Designing a minibinder for an Smr domain protein

The target is an Smr domain-containing protein from a marine sediment metagenome, and the sequence used here may be just one domain of it.

Target sequence: MVKVDLHGLTLADAVSEVDREINHNFIQEIEDRRIEFVTGWGNVLQPGVREYLSEHPLVKEIRADGASLRILLEDL

The site of interest spans two helices, nearby loops and the end of the chain. The starting minibinder has 74 residues and cannot be placed on the target with any confidence.

Starting sequence: SIVELLKRYARLLVEANAAGRIDLDAETLREKGRKLYERIAEKAGGLTPEELAEKYGVSLEDFIAEIRENLANQ

In silico complex, binder last:
């Protein structure tokens, strides 16, 4: 499972990284469709990134797991 | 906007084809295009493809045509 470290980023930069990784996973057709985004324990990144992911058409499931958000991507 | 999102994902499929990860023959193009259109409709408020098309003026066939046009312009 790919792990992307977002801690310390602004929300805007974190969303850009999230978008880039999801697009990369889709374009490369990576077999493991799960990604972990490490947001840290702050109260800004995790809620903001979760909201972005909830609206993303390629995201099938989102699970918060401590300092991380774990997603499952759609199999198109 | 939803129209911009549709155009963005039409381009994304073409990028995957150019990278050699998806072979977008006519059947695959329609299958993946349809699935993606349905997902966008769902995220736009739980819409059916027909509702998305009516509300935003971009039908599934318009979306498929956009993908095909982007392929032709590579």
């Amino acid at each position: 499972m790919v792990k992307v470290d977002l801690h310390g980023l602004t929300l805007a930069d974190a969303v850009s990284e999230v978008d880039r990784e999801i697009n990369h996973n889709f374009i490369q057709e990576i077999e493991d469709r799960r990604i972990e985004f490490v947001t840290g324990w702050g109260n800004v990144l995790q809620p903001g990134v979760r909201e972005y992911l909830s609206e993303h058409p390629l995201v099938k499931e989102i699970r918060a797991d401590g300092a991380s958000l774990r997603i499952l991507l759609e199999d198109l | 906007s939803i129209v911009e999102l549709l155009k963005r994902y039409a381009r994304l499929l073409v990028e995957a084809n150019a990278a050699g990860r998806i072979d977008l023959d006519a059947e695959t193009l329609r299958e993946k295009g349809r699935k993606l259109y349905e997902r966008i409709a769902e995220k736009a408020g739980g819409l059916t493809p027909e509702e998305l098309a009516e509300k935003y003026g971009v039908s599934l066939e318009d979306f498929i045509a956009e993908i095909r046009e982007n392929l032709a312009n590579q």

All structures and effects here are computed predictions, and none has been confirmed by experiment. Each variant is made from, and compared with, the best design so far, called the working design. Replacements are always in the binder, and the residues they contact are the target's.

What happens with A16R in the binder's first helix and K35R in its second? With no reliable starting pose, neither old residue has contacts to describe.

Result: Predicted binding is greatly improved, and this becomes the working design. Arg16 lies against the target's Phe26, Ile27 and Glu29, forms a salt bridge with Glu29 and hydrogen bonds to the backbones of Phe26 and Leu76, despite the target's positive Arg33 nearby. Arg35 bonds to the Asp75 backbone and touches Leu76. Arginine's reach and multiple hydrogen bond donors probably help, though the two contributions cannot be separated.

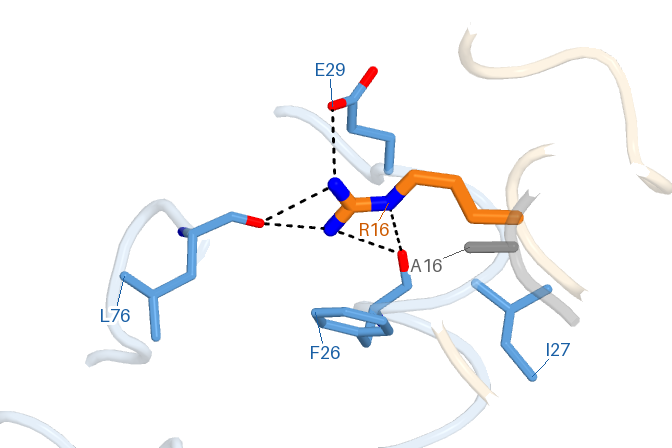
A16R beside target Phe26, Ile27, Glu29 and Leu76, with the old side chain gray, the new one orange and target residues blue. These views use one predicted model apiece and draw its polar contacts as dashes; only those that persist from model to model count as bonds in the text.

How do R21H and R39M fare? Arg21, in a binder loop, hydrogen bonds to Gln28. Arg39, in the second helix, bonds to the Pro57 and Val59 backbones and pairs with negatively charged Glu74.

Result: Computed binding goes down. His21 keeps the Gln28 bond, while Met39 rests against Leu58 and Glu74. Methionine cannot reproduce arginine's polar contacts, but that need not be the cause, since both positions change.

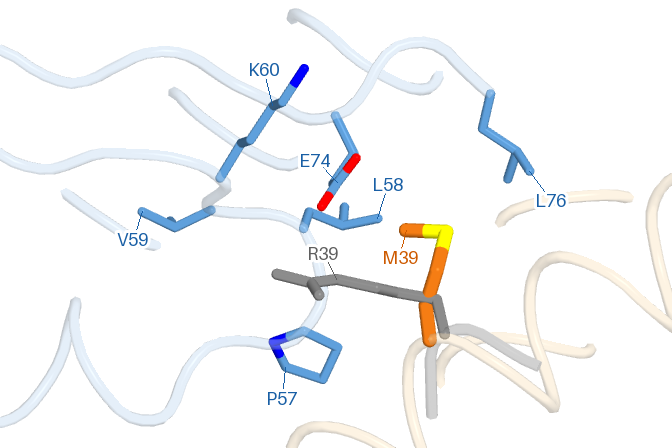
R39M with target Pro57, Leu58, Val59 and Glu74.

What about A19T with R35I? Ala19, in the first helix, only grazes Ile27 and Gln28, while Arg35 bonds to the Asp75 backbone.

Result: Predicted affinity is much lower. Thr19 stays peripheral, and Ile35 touches Leu76 but has no side-chain donor for Asp75. The missing hydrogen bond is a plausible cause.

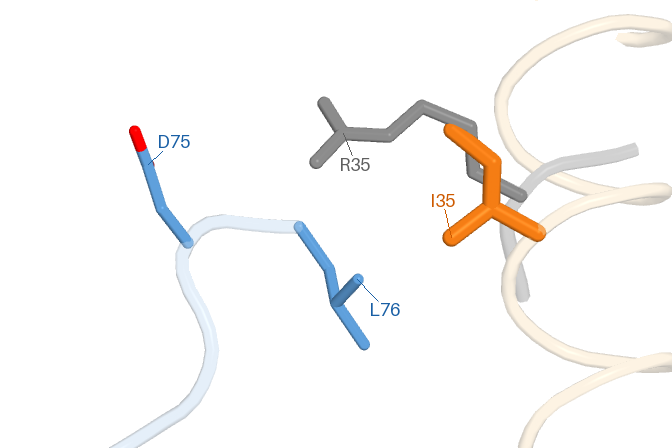
R35I with target Asp75 and Leu76.

What do R8F and R16S do? In the first helix, Arg8 forms a salt bridge with Asp19, and Arg16 engages Phe26, Ile27, Glu29 and Leu76.

Result: The variant comes out far behind in the prediction and has no dependable pose. Both positive charges are gone, and serine is probably too short to span the partners of Arg16.

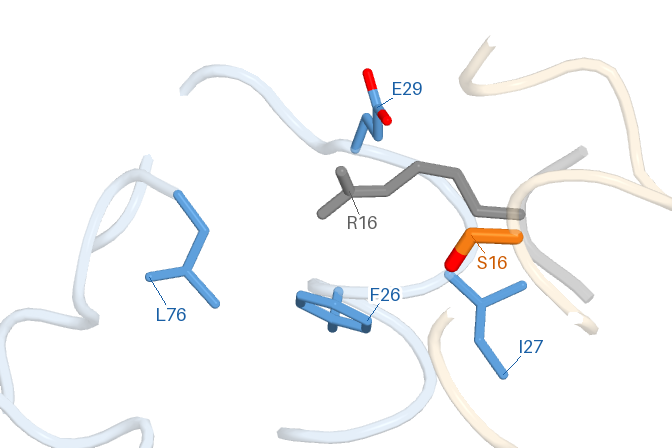
R16S with target Phe26, Ile27, Glu29 and Leu76.

How does the design respond to Y9W and R16Y? Tyr9, in the first helix, leans on Leu58, and Arg16 supplies the salt bridge to Glu29.

Result: The pair is predicted to weaken binding greatly, and the binder's placement becomes uncertain. Tyrosine lacks arginine's charge and tryptophan adds bulk, so either could be responsible.

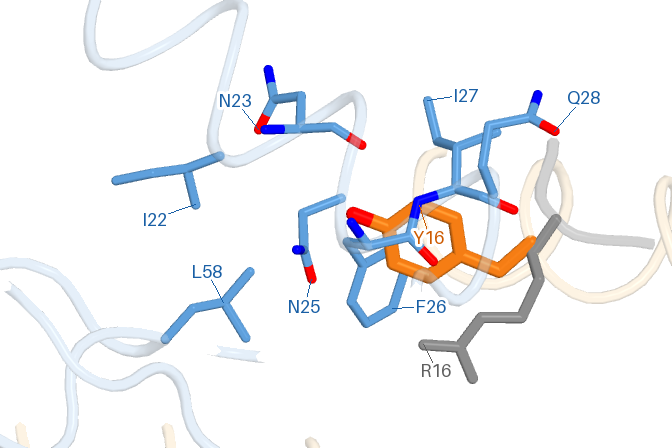
R16Y overlaid on the earlier design's pose, near target Asn23, Phe26, Ile27 and Gln28.

What follows from R16W and R21N? Arg16 bonds to the Phe26 and Leu76 backbones, and Arg21 to Gln28.

Result: Computed binding falls sharply. Trp16 covers much the same surface and hydrogen bonds to Glu29, but the salt bridge and both backbone bonds are lost. Asn21 bonds to the Ile27 backbone in place of Gln28. Covering this patch seems a poor substitute for the arginines' polar contacts.

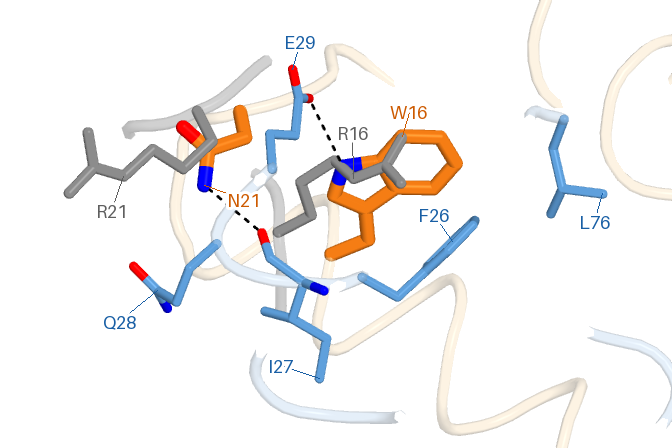
R16W and R21N with target Phe26, Ile27, Gln28, Glu29 and Leu76.

Where do Y9F and E15R lead? Both lie in the first helix, where Tyr9 touches Leu58 and Glu15 touches Ile27.

Result: Predicted affinity is higher, and both replacements join the working design. Phe9 contacts Pro57 as well as Leu58, Arg15 stays against Ile27, and the binder's Arg8 loses its salt bridge to Asp19. Dropping the hydroxyl may suit the nonpolar patch, or the charge reversal may suit a target with nearby acidic residues.

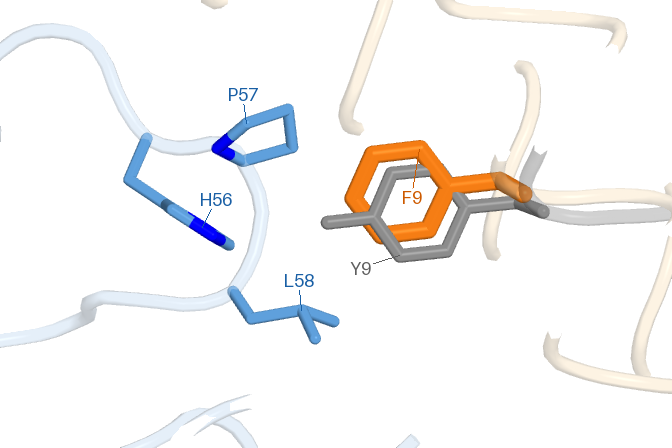
Y9F with target His56, Pro57 and Leu58.

What is the effect of A19M and R21L? Ala19 sits at the fringe of Ile27 and Gln28, while Arg21 bonds to Gln28 and lies against Glu29.

Result: Predicted binding is greatly reduced. Met19 reaches Ile27, but Leu21 finds no lasting contact, and the binder's Leu36 and Arg39 lose some packing. Leucine is probably a poor partner for polar Gln28 and Glu29.

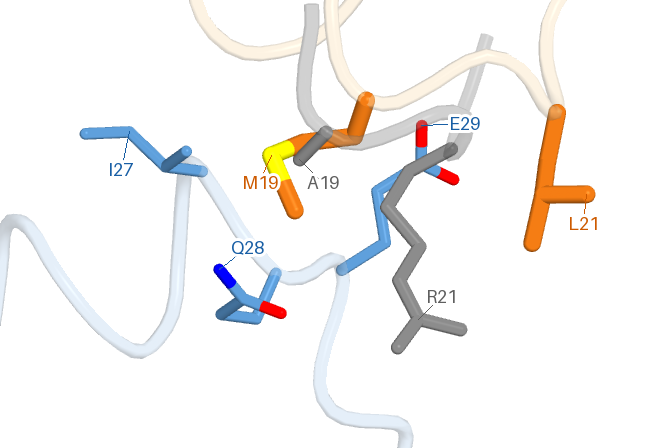
R21L and A19M with target Ile27, Gln28 and Glu29.

How do R8Y and F9Y compare with the working design? Arg8 now has no consistent partner, and Phe9 rests on Pro57 and Leu58.

Result: They come out far behind in the prediction. Tyr8 gains a hydrogen bond to Asn23 and Tyr9 one to His56, but the binder's Leu5 leaves Pro57 and its Leu36 leaves Leu76. The new bonds may not repay the lost packing, since polar groups must shed water to form them.

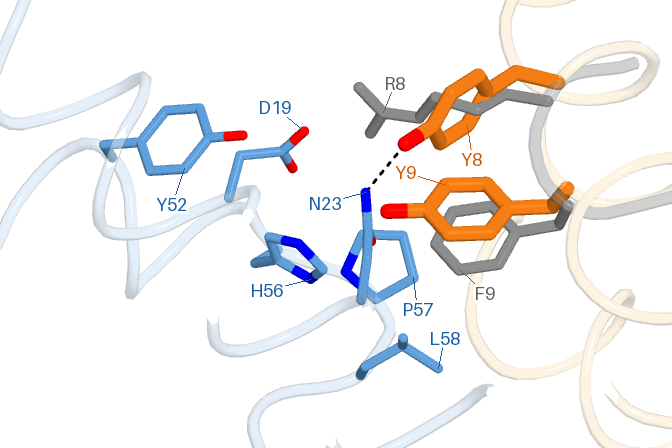
F9Y and R8Y with target Asn23, His56, Pro57 and Leu58.

What if R21L is paired with R35S? Arg21 hydrogen bonds to Gln28, and Arg35 to the Asp75 backbone.

Result: Computed binding drops steeply. Leu21 lies against Ile27, Gln28 and Glu29 this time, while Ser35 hardly reaches Leu76. Both hydrogen bonds disappear, which probably outweighs the restored salt bridge from binder Arg8 to Asp19.

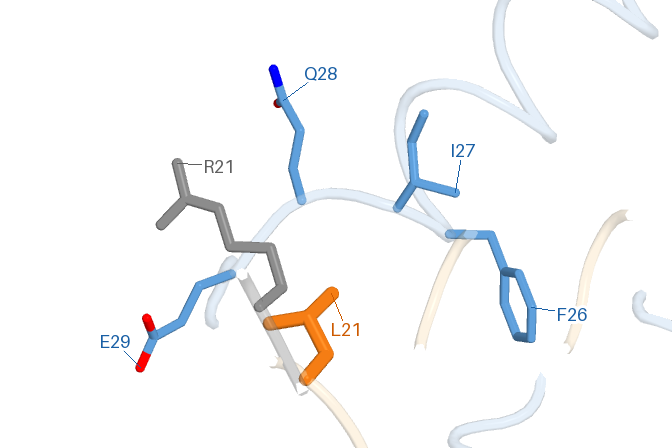
R21L with target Phe26, Ile27, Gln28 and Glu29.

What comes of L13F and K32R? Leu13, in the first helix, only brushes Phe26, as Lys32 in the second does Leu76.

Result: Predicted affinity is far lower. Both new side chains make fuller contact with those partners, while the binder's Leu36 loses Phe26. Phe13 may crowd it out, but the contacts do not clearly explain so large a drop.

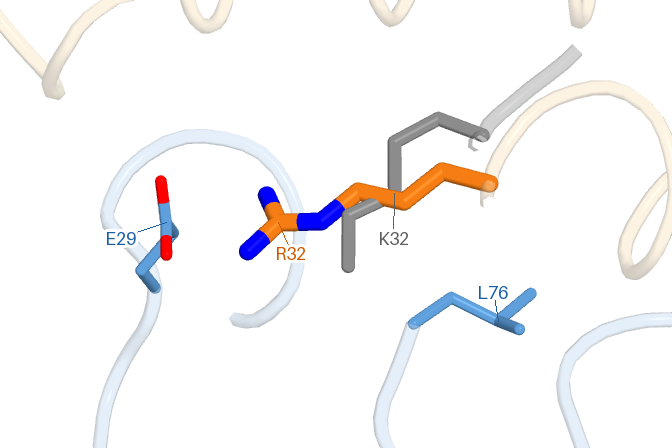
K32R with target Glu29 and Leu76.

How do L12N and R39H affect the interface? Leu12, in the first helix, nestles against Asn23, Phe26 and Ile27. Arg39 bonds to the Pro57 and Val59 backbones and pairs with Glu74.

Result: They are predicted to weaken binding substantially. The pose shifts, and Asn12 trades leucine's packing for a backbone hydrogen bond with Asn23. His39 keeps only the Pro57 bond among the polar contacts, and the binder's Arg16 loses Phe26. A polar residue facing the hydrophobic patch may be what unsettles the interface.

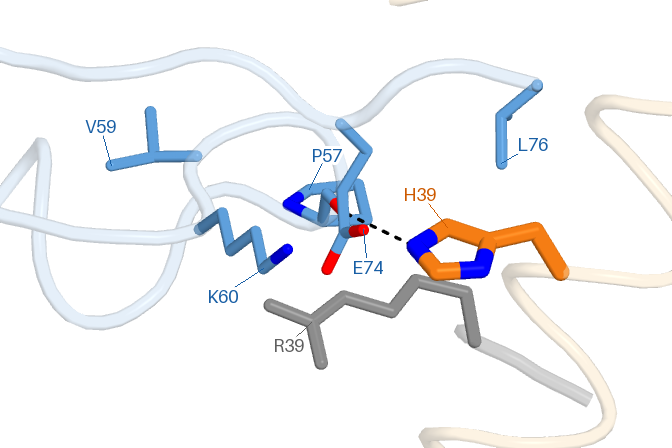
R39H with target Pro57, Val59, Glu74 and Leu76.

What happens with F9M and R39A? Phe9 covers Pro57 and Leu58, while Arg39 engages Pro57, Val59, Glu74 and Leu76.

Result: Computed binding goes up, and this becomes the working design. Met9 touches Leu58, and Ala39 touches Pro57. The binder's Lys43 now bonds to the Val59 backbone and contacts Glu55. Alanine may leave room for lysine to take over that bond, which does not happen with methionine or histidine at 39, though Met9 could also contribute.

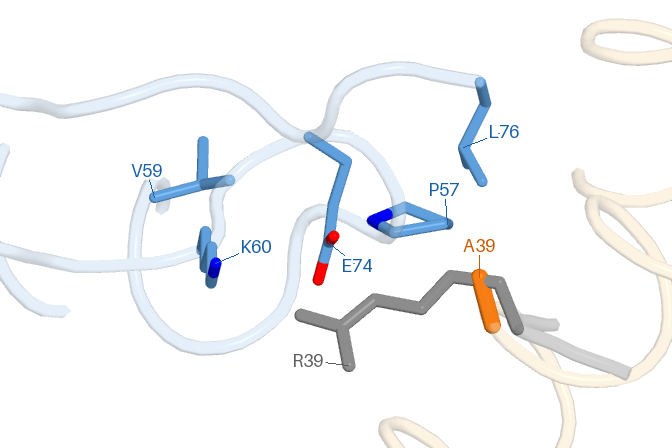
R39A with target Pro57, Val59, Glu74 and Leu76.

What about M9R with R21T? Met9 sits on Leu58, and Arg21 contacts Gln28 and Glu29.

Result: Predicted binding is much reduced, and no trustworthy pose emerges. A charge beside Leu58 may be costly, and threonine may be too short to reach Gln28.

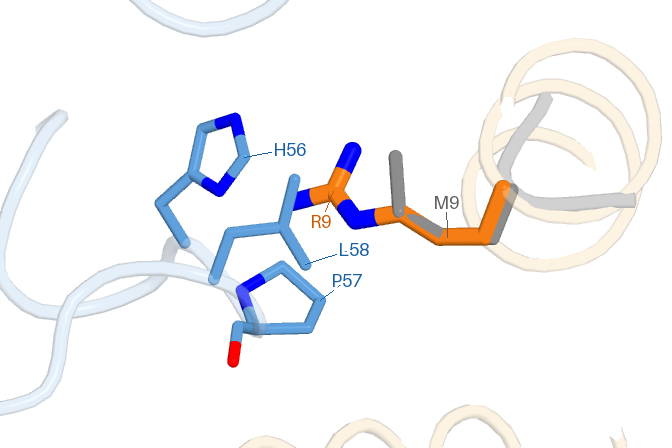
M9R overlaid on the earlier design's pose, near target His56, Pro57 and Leu58.

What do I40V and K43A do in the second helix? Ile40 touches Pro57. Lys43 runs along Glu55, His56 and Pro57 and bonds to the Ser54 and Val59 backbones.

Result: The variant falls far behind in the prediction and cannot be placed reliably. Shortening both side chains probably removes too much of the contact around Pro57, including lysine's hydrogen bonds.

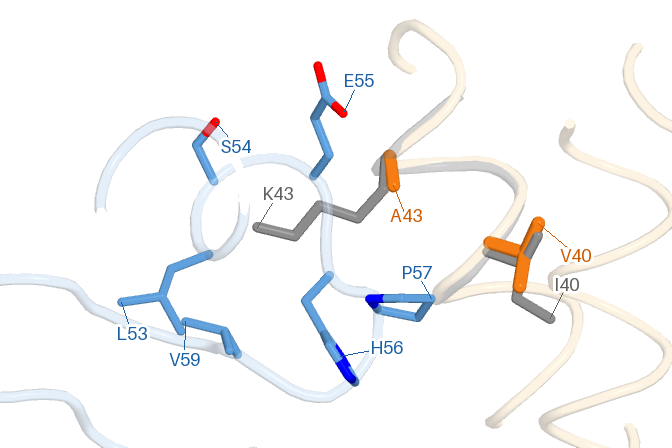
K43A and I40V overlaid on the earlier design's pose, near target Ser54, Glu55, Pro57 and Val59.

How do R15Y and R16Q fare? Arg15 lies on Ile27, and Arg16 holds Glu29 and the Phe26 and Leu76 backbones.

Result: Predicted affinity is much lower. Tyr15 still touches Ile27. Gln16 hydrogen bonds to Glu29 and the Phe26 backbone, but lacks the salt bridge and the Leu76 bond, and the binder's Arg35 loses Asp75. This again suggests that position 16 needs both charge and reach.

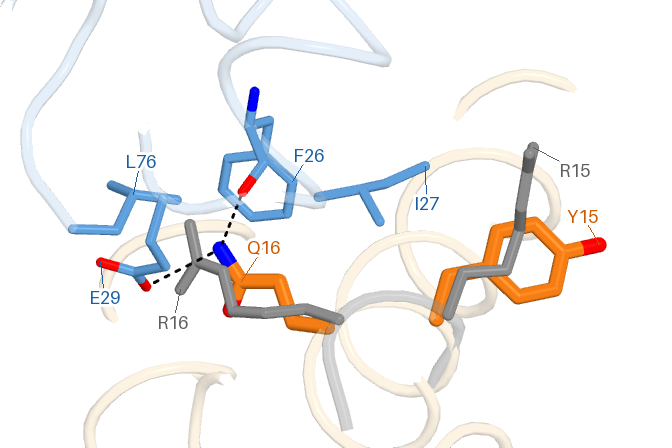
R16Q and R15Y with target Phe26, Ile27, Glu29 and Leu76.

What follows from L13M and K43L? Leu13 skims Phe26, while Lys43 bonds to the Ser54 and Val59 backbones.

Result: Computed binding goes down sharply, leaving the pose uncertain. Leucine offers nonpolar bulk but no amino group, so losing lysine's hydrogen bonds is a likely cause, although Met13 may share the blame.

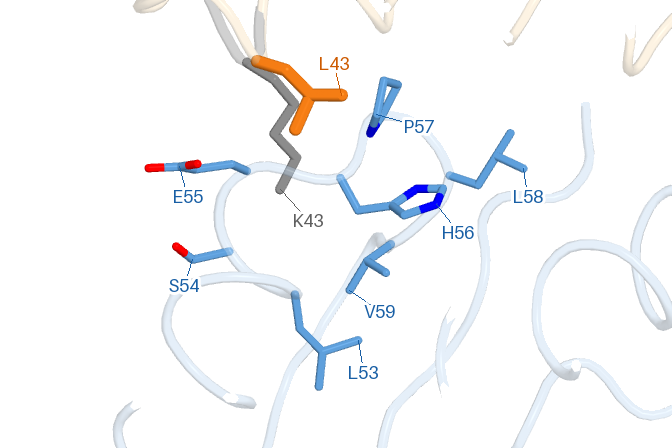
K43L overlaid on the earlier design's pose, near target Ser54, His56, Pro57 and Val59.

Where do L5P and R21H lead? Leu5, in the first helix, touches Pro57, and Arg21 bonds to Gln28.

Result: The pair is predicted to weaken binding greatly. Neither new residue keeps a steady contact, and the binder's Arg16, Leu36 and Ala39 each lose one. Proline may distort the helix, especially as histidine at 21 does reach Gln28 in an earlier variant.

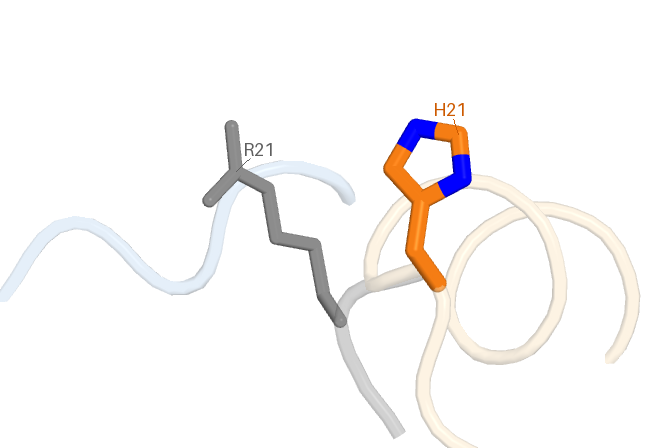
R21H, with the old binder overlaid on the new pose.

What is the effect of M9Y and R35S? Met9 contacts Leu58, while Arg35 bonds to the Asp75 backbone and touches Leu76.

Result: Predicted binding is far weaker. Tyr9 touches Phe26, Pro57 and Leu58, and Ser35 bonds to Asp19 and Asn23, a change of partners that suggests the binder has moved. Its Leu5 loses Pro57 and its Arg21 loses the Gln28 bond, perhaps as a consequence.

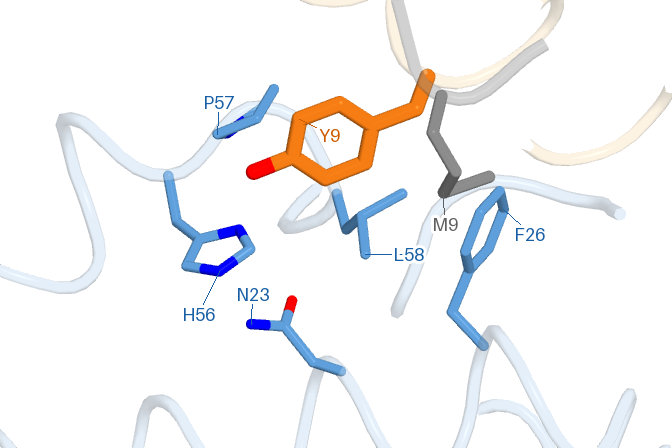
M9Y near target Phe26, Pro57 and Leu58, with the old binder overlaid on the new pose.

The best design overall carries Y9M, E15R, A16R, K35R and R39A. It comes out far ahead of the start in the prediction, with a confidently modelled interface.

Final sequence: SIVELLKRMARLLVRRNAAGRIDLDAETLREKGRRLYEAIAEKAGGLTPEELAEKYGVSLEDFIAEIRENLANQ

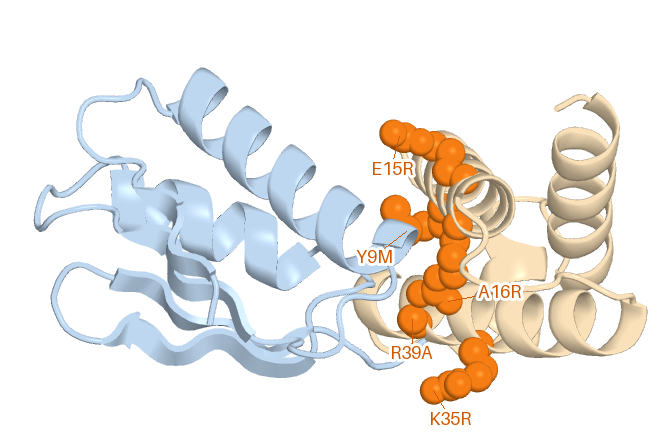
The whole final complex, with the target pale blue, the binder pale orange and side chains that differ from the start as orange spheres.

The predictions favor a binder that covers two hydrophobic patches. Binder Leu12 and Leu36, helped by Arg15, cover the patch formed by target Phe26 and Ile27. Binder Leu5, Met9, Ala39 and Ile40 surround target Pro57 and Leu58, with a nonpolar side chain apparently preferred at 9 and a small one at 39.

Around these patches, the predictions favor long, positive hydrogen bond donors on the binder: Arg16 for Glu29 and the Phe26 and Leu76 backbones, Arg21 for Gln28, Arg35 for the Asp75 backbone, and Lys43 for the Ser54 and Val59 backbones. Because the replacements come in pairs, each individual role is an inference. With that caution, the predictions argue against uncharged substitutes at those four positions, a charge at 9, a polar residue at 12, proline in the first helix, and new contacts gained at the expense of existing packing.